# A nanobody against aldoketomutase, substitution by substitution

The surface this nanobody covered on aldoketomutase comprised one face of a helix, the neighboring strands and a bit of loop, mixing charged side chains with leucines.

Target sequence: MKFLHSMIRVTDVEKSLHFYTELLGLKLLRKKDYPQGRFTLYYLATEEGEPEIEFTHNWDTQEYTQGNNFGHFAFQVDNIYQLCERLEEAGITILRPPRDGHMAFIKDPNGISIELLQAGDALPPSDKWRNRESVGSW

Starting nanobody: QVQLQESGGGLVQPGGSLRLSCAASGSDFFLLTMGWYRQVPGKERELVATIRSYGPPKFADSARGRFTISRGNAKNTVYLQMNNLKPEDTAVYYCWSKSILLNGEETWGQGTQVTVSS

Folding the sequences together gives this model.
């Protein structure tokens, strides 16, 4: 058995692609149009051959509800402080800041929760982050 | 295969303006990062500006504030508006594209001459 992908539905493809590729550094592997079904699929991964996130863009759907069941995706990152700084500069809210130098939470443009986890040991304390309060929920 | 057709170059006086156009064909335009490079004889090509179908455009320092780049998605065309031109902007300007797909190939236009001289 091999885990191939997880699928999310997206309404604004341009915002979702910007978030996952430009801000998070995932690669866009494939785009497939299905005009008869009126949807487009996009496939993203951290590297070719790794597990994928599938975007489903239904052409006629303008909004989705999140429900109360689904949790989050998680990514291991090289430097959580640098990434959170870049995300904040790009206007992304850091819902749970990396106070411990190890873990943070954000949301994607579709309201999907994303956990960021520092590779290796937690980073040394940062004056910018150590006392930063959480906002909202994740 | 992506094919690029440039237009809009020419002779202009210092302080003047020009608008370059580049029409792309042979691929899904949404998937193309489009841009402009320029080359002075005897020097290497240098980036001027790039633009994707999403996110903000990117500019070289020499172009920032004077040049703008935009996409006409209905016409599969990218535009470079160059204002307050200086003699240092004299170069051959090349349209450039690269697919945003992993391992996407680059394509270059034929180049269009821009000359800024009194």
């Amino acid at each position: 058995m091999k885990f191939l992908h997880s699928m999310i539905r997206v309404t604004d493809v341009e915002k979702s692609l910007h978030f996952y590729t430009e801000l998070l550094g995932l690669k866009l592997l494939r785009k497939k149009d299905y005009p008869q079904g009126r949807f487009t699929l996009y496939y993203l991964a951290t590297e070719e051959g790794e597990p994928e996130i599938e975007f489903t863009h239904n052409w006629d759907t303008q909004e989705y509800t999140q429900g109360n069941n689904f949790g989050h995706f998680a990514f291991q990152v090289d430097n959580i402080y640098q990434l959170c700084e870049r995300l904040e500069e790009a206007g992304i809210t850091i819902l749970r800041p990396p106070r411990d130098g190890h873990m943070a939470f954000i949301k994607d443009p579709n309201g999907i929760s994303i956990e960021l986890l520092q590779a290796g040991d937690a980073l040394p304390p940062s004056d910018k982050w150590r006392n930063r309060e959480s906002v909202g929920s994740w | 295969q992506v094919q690029l057709q440039e237009s809009g170059g020419g002779l202009v006086q210092p302080g003047g303006s020009l608008r370059l156009s580049c029409a792309a064909s042979g691929s899904d335009f949404f998937l193309l990062t489009m841009g402009w490079y320029r080359q002075v004889p005897g020097k290497e090509r240098e980036l001027v500006a790039t633009i994707r179908s999403y996110g903000p455009p990117k500019f070289a320092d020499s172009a920032r504030g004077r040049f703008t780049i935009s996409r006409g998605n209905a016409k599969n065309t990218v535009y470079l508006q160059m204002n307050n031109l200086k003699p240092e902007d004299t170069a051959v300007y090349y349209c450039w594209s690269k697919s945003i797909l992993l391992n996407g190939e680059e394509t270059w236009g034929q180049g269009t001459q821009v000359t800024v001289s009194s």

Residues are numbered sequentially along each chain, without an antibody numbering scheme. All structures and binding outcomes here were computed, not measured.

At the start, the binder's CDR1 reached target Glu14, Leu17 and Lys31, CDR2 lay along the helix around His18 and Glu22, and CDR3 followed the strand from Lys27 to Arg30. Each variant was built on, and compared with, the best design so far, called the incumbent.

## Tyr54Ile + Gly55Leu + Pro56Arg

On this prediction, Tyr54Ile + Gly55Leu + Pro56Arg left binding about the same. Binder Tyr54 had touched target Glu14, Leu17, His18 and Glu22 and hydrogen-bonded to Thr21, whereas isoleucine reached only His18. The binder's new Leu55 rested against His18 and Glu22, perhaps compensating, while its Arg56 found no lasting partner. The starting design stayed.

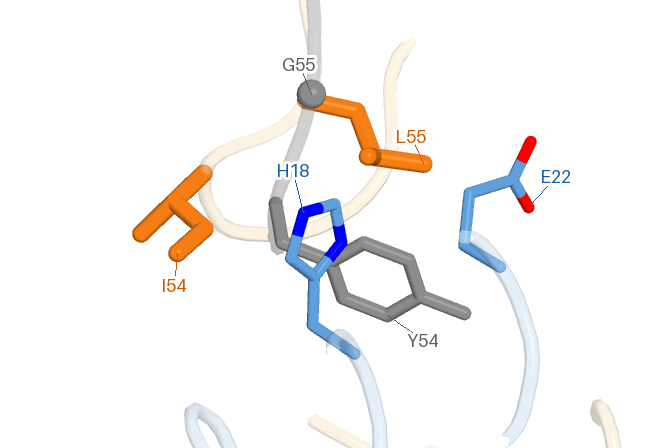
Tyr54Ile and Gly55Leu near target His18 and Glu22, with the old binder laid onto the new pose (old side chains gray, new orange, target residues blue). The close-ups each come from a single predicted structure, whose polar contacts are dashed; a bond that most other predictions lack is treated as absent in the text.

## Asp28Glu + Leu102Val

Against the incumbent, Asp28Glu + Leu102Val likely won on binding and was carried forward. Binder Glu28 kept the salt bridge to target Lys31, still near the like-charged Asp33. Binder Val102 retained leucine's contacts with target Lys27, Leu29 and Glu48 and its backbone hydrogen bond to Leu28. These unchanged partners did not explain the gain, though valine's preference for extended backbones may have suited this pairing.

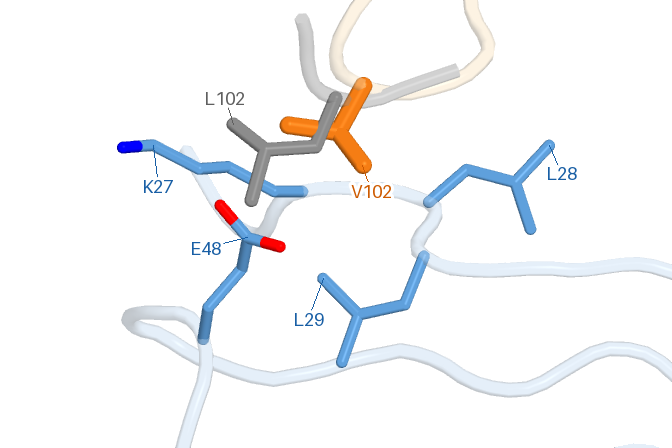
Leu102Val beside target Lys27, Leu28, Leu29 and Glu48.

## Gly55His

Introducing Gly55His decreased predicted affinity. Where the binder's glycine had grazed target His18, histidine touched and hydrogen-bonded to Glu22. However, binder Lys58 lost a salt bridge to that glutamate, and Tyr54 lost a backbone hydrogen bond to His18. The new bond apparently cost more than it supplied.

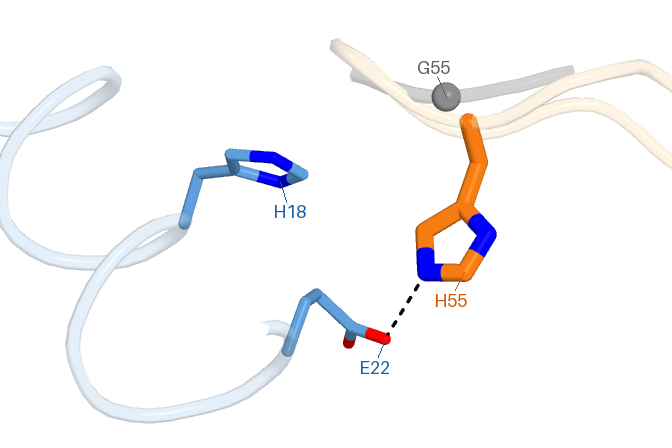
Gly55His near target His18 and Glu22, with the old binder laid onto the new pose.

## Phe30Tyr

Given Phe30Tyr, the binder was expected to bind better, and this variant became the incumbent. The CDR1 ring stayed against target Glu14, while its contact with target Tyr42 became a hydrogen bond. Binder Ser53 also gained a hydrogen bond to Glu14. The added hydroxyl plausibly supplied a polar anchor without sacrificing aromatic packing.

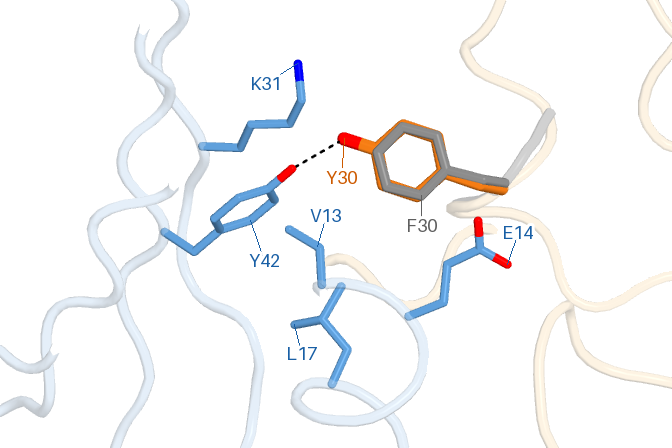
Phe30Tyr among target Glu14, Leu17, Lys31 and Tyr42.

## Tyr30Phe + Arg52Gly

The binder with Tyr30Phe + Arg52Gly was a weaker predicted hit. Phenylalanine still touched target Glu14 and Tyr42, and now Lys31, but could not hydrogen-bond to Tyr42. Glycine gave up the arginine's salt bridge to target Glu22 and hydrogen bond to Thr21. Either loss could have contributed.

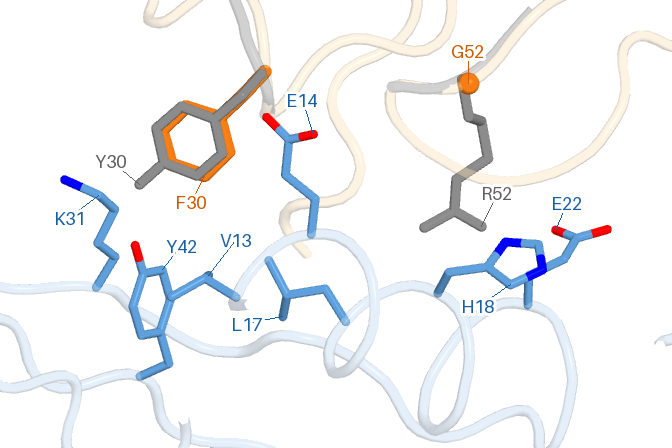
Tyr30Phe and Arg52Gly near target Glu14, Glu22 and Tyr42.

## Glu28Asp

Modelled binding was neither helped nor hurt by Glu28Asp, so glutamate stayed. Both acids paired with target Lys31 and lay near Asp33. Side-chain length seemed unimportant here, which indirectly pointed to Leu102Val as the source of the earlier gain.

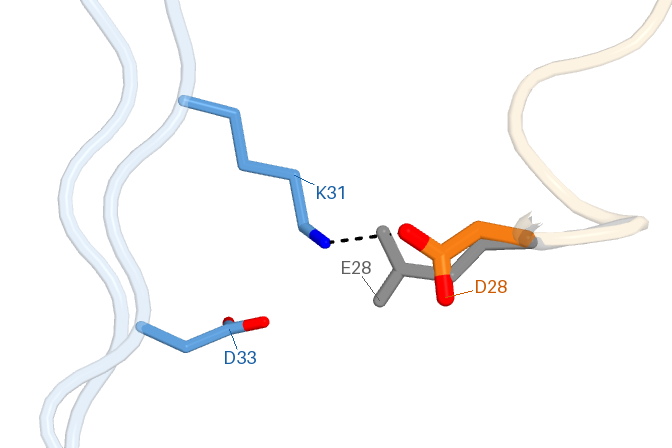
Glu28Asp beside target Lys31 and Asp33.

## Arg52His + Lys58Arg + Asn103Ser

On this prediction, Arg52His + Lys58Arg + Asn103Ser weakened binding. Binder His52 hydrogen-bonded to target Glu22 but lacked arginine's salt bridge and its bond to Thr21. Binder Arg58 preserved the other salt bridge to Glu22, and Ser103 lost a marginal contact with target Glu48. Binder Ser53 also left Glu14. A looser hold on the helix was a plausible cause.

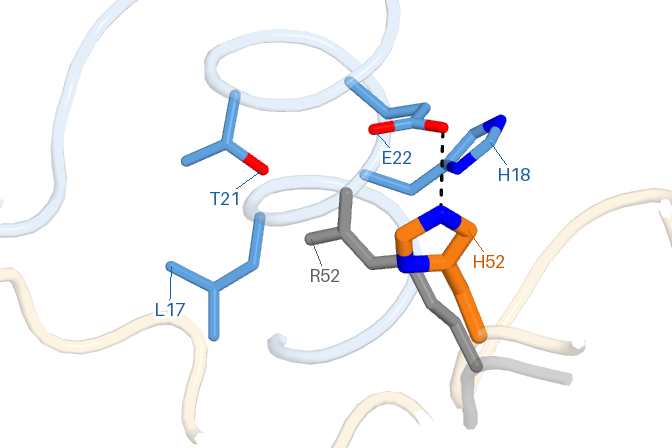
Arg52His near target His18, Thr21 and Glu22.

## Glu28His + Arg52Gln + Leu101Phe

Against the incumbent, Glu28His + Arg52Gln + Leu101Phe likely lost on binding by a wide margin. Binder His28 only brushed target Lys31, while Gln52 hydrogen-bonded to Glu22 and no longer to Thr21. Binder Phe101 extended leucine's contacts with target Leu28 and Arg30 to Leu29 and Lys31. That broader packing may have been outweighed by the salt bridges lost at binder positions 28 and 52.

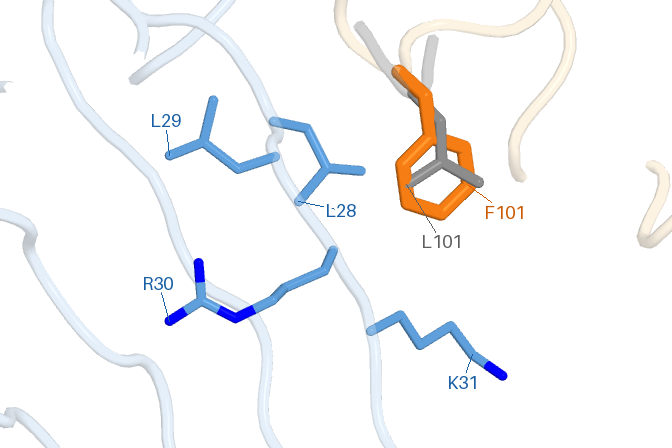
Leu101Phe against target Leu28, Leu29, Arg30 and Lys31.

## Tyr30Asp + Ser53Asp + Gly55Ser

Introducing Tyr30Asp + Ser53Asp + Gly55Ser sharply decreased predicted affinity. No reliable pose emerged, so new contacts could not be read. Binder Tyr30 and Ser53 had both touched target Glu14, and two carboxylates there might have been repelled. Replacing the glycine beside target His18 could also have mattered.

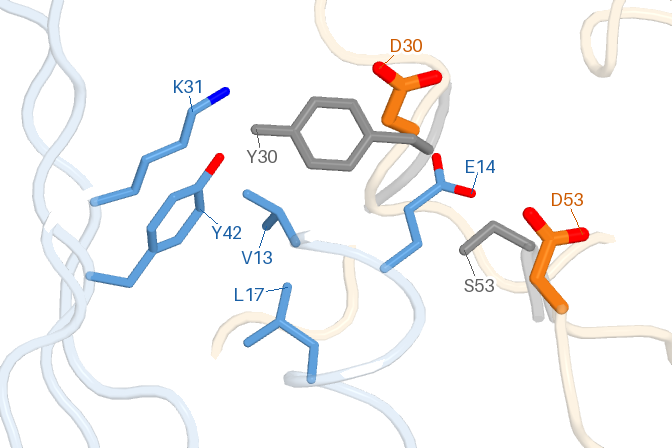
Tyr30Asp and Ser53Asp near target Glu14 and Tyr42.

## Leu31Tyr + Tyr54His

Given Leu31Tyr + Tyr54His, the binder was expected to bind far worse, and its placement was uncertain. Binder Leu31 had rested on target Lys31, and Tyr54 on Glu14, Lys15 and His18. A bulkier ring might have crowded Lys31, but the two substitutions could not be separated.

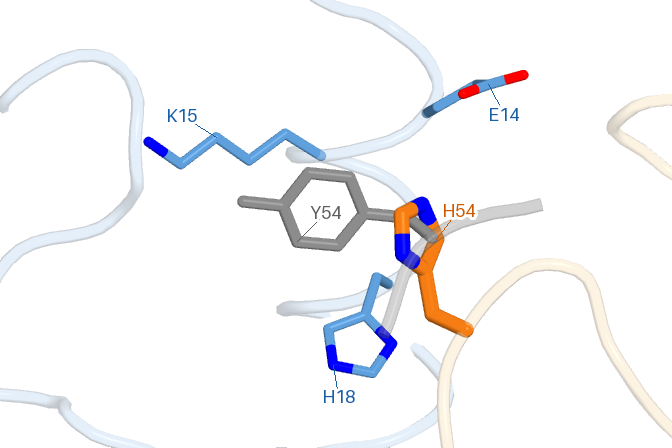
Tyr54His near target Glu14, Lys15 and His18.

## Thr33Ile + Arg52Gln + Tyr54Gly

The binder with Thr33Ile + Arg52Gln + Tyr54Gly was a stronger predicted hit and became the incumbent. Binder position 33 made no stable target contact before or after. Gln52 gave up target Glu22, kept the hydrogen bond to Thr21 and settled against His18, while Gly54 only skimmed the helix that tyrosine had covered.

The contacts alone did not explain the gain. Removing the ring may have let CDR2 seat differently: glutamine at 52 had bonded to Glu22 instead in the earlier variant that retained Tyr54.

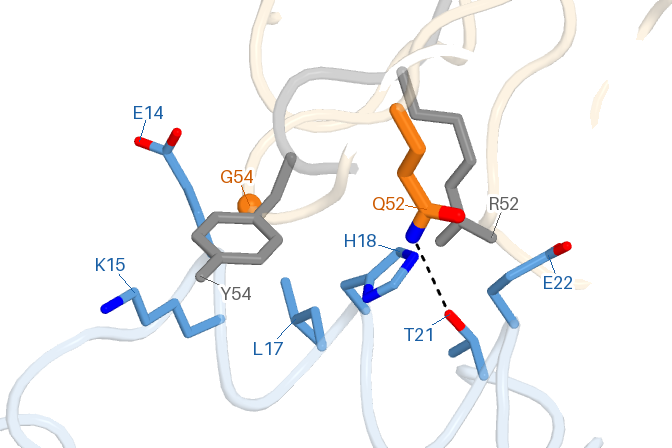
Arg52Gln and Tyr54Gly along target Glu14, His18, Thr21 and Glu22.

## Tyr30Gln + Gly55Leu

Modelled binding was badly hurt by Tyr30Gln + Gly55Leu, with no trustworthy pose. Glutamine removed the binder ring that had touched target Glu14 and bonded to Tyr42, and leucine added bulk near His18. Leucine at 55 had been tolerated alongside Ile54, so any harm from it presumably depended on context.

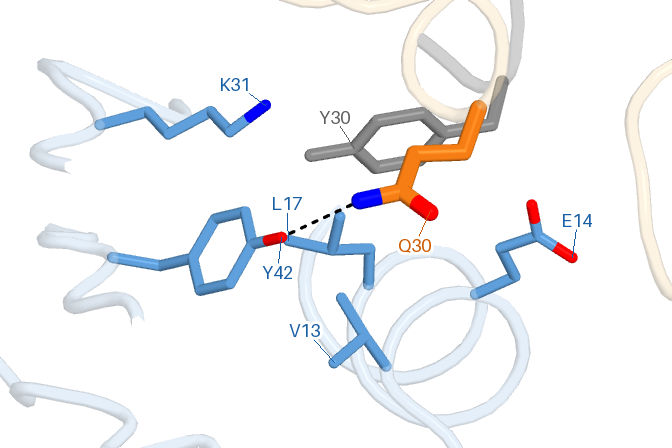
Tyr30Gln near target Glu14, Leu17 and Tyr42.

## Gly54Glu + Gly55Leu

On this prediction, Gly54Glu + Gly55Leu made binding much weaker, leaving the pose unresolved. Both binder glycines had lightly touched the target helix. Replacing them may have restricted the loop's backbone, and glutamate might also have brought negative charge close to target Glu14.

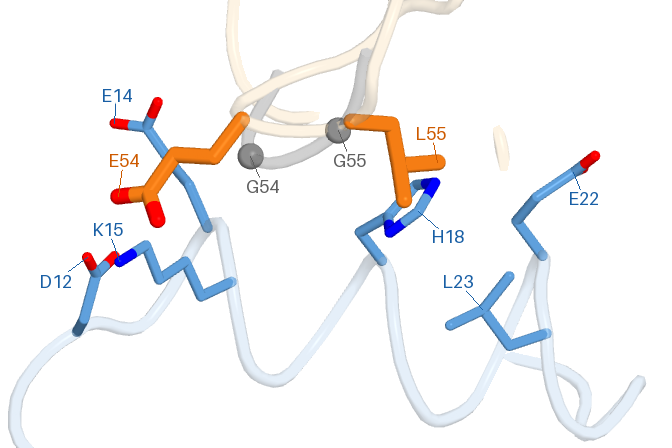
Gly54Glu and Gly55Leu near target Glu14, Lys15, His18 and Glu22, with the variant laid onto the earlier design's pose.

## Gly54Asn + Ile100Tyr + Leu101Met

Against the incumbent, Gly54Asn + Ile100Tyr + Leu101Met likely lost heavily on binding, and no dependable pose was found. Binder Ile100 had nestled against target Leu17 and Leu28, and Leu101 against Leu28 and Arg30. Tyrosine may have been too large for this hydrophobic patch, though methionine or the loss of glycine beside the helix could also have been responsible.

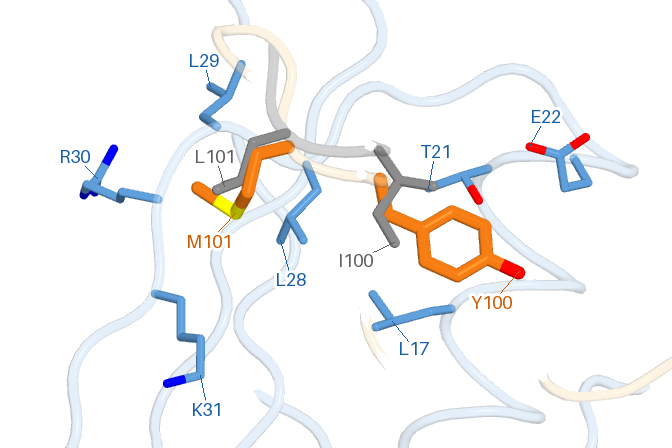
Ile100Tyr and Leu101Met near target Leu17, Leu28 and Arg30.

## Glu28Asp + Tyr30Arg + Val102Tyr

Introducing Glu28Asp + Tyr30Arg + Val102Tyr decreased predicted affinity. Binder Asp28 kept the salt bridge to target Lys31, and Tyr102 kept valine's partners. Binder Arg30 touched target Glu14 without forming a salt bridge and lost the hydrogen bond to Tyr42. That was the clearest contact loss, although no substitution was isolated.

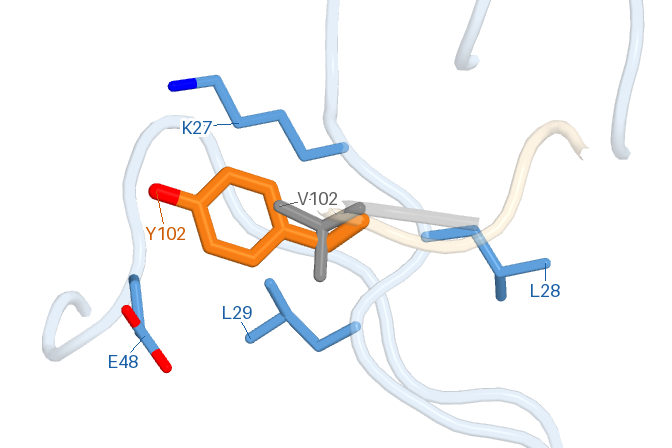
Val102Tyr beside target Lys27, Leu28, Leu29 and Glu48.

## Gln52Pro + Val102Tyr

Given Gln52Pro + Val102Tyr, the binder was expected to bind worse. Proline still touched target His18 but lost the hydrogen bond to Thr21, while tyrosine added one to Glu48. Elsewhere, binder Lys58 lost its salt bridge to target Glu22, and Leu101 left Arg30. These losses apparently outweighed the new bonding.

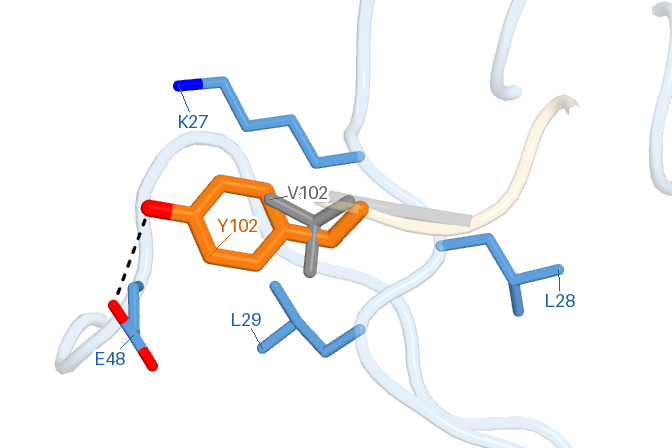
Val102Tyr with target Lys27, Leu28, Leu29 and Glu48.

## The final design and what this target wants

The best design carried Asp28Glu + Phe30Tyr + Thr33Ile + Arg52Gln + Tyr54Gly + Leu102Val. It was predicted to bind far better than the start, with moderate confidence in the modelled interface.

Final nanobody: QVQLQESGGGLVQPGGSLRLSCAASGSEFYLLIMGWYRQVPGKERELVATIQSGGPPKFADSARGRFTISRGNAKNTVYLQMNNLKPEDTAVYYCWSKSILVNGEETWGQGTQVTVSS

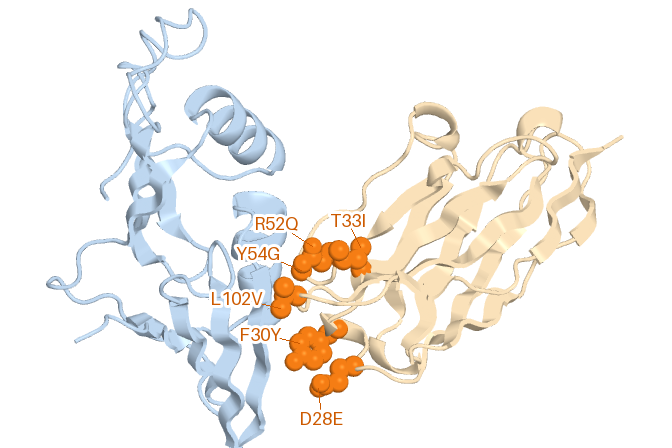
The final complex, with the target pale blue, the binder pale orange and side chains differing from the start as orange spheres.

In the binder's CDR1, the predictions favored either acid at 28 to pair with target Lys31, with Leu31 retained alongside. Tyrosine at 30, touching target Glu14 and hydrogen-bonding to Tyr42, was the only improvement made by a single substitution.

In CDR2, they favored a side chain at 52 that hydrogen-bonded to target Thr21, Ser53 against Glu14, and a positive charge at 58 for Glu22. Glutamine at 52 succeeded in combination with Ile33 and Gly54, with glycine retained at 55.

In CDR3, they favored aliphatic side chains: Ile100 and Leu101 over target Leu28 and its neighbors, and Val102 pairing with that residue's backbone.

The predictions argued against losing the ring at binder position 30, placing acids near target Glu14, replacing the CDR2 glycines once both were present, and putting aromatics at binder positions 100 to 102. These cautions rested mostly on combined substitutions, so each remained tentative.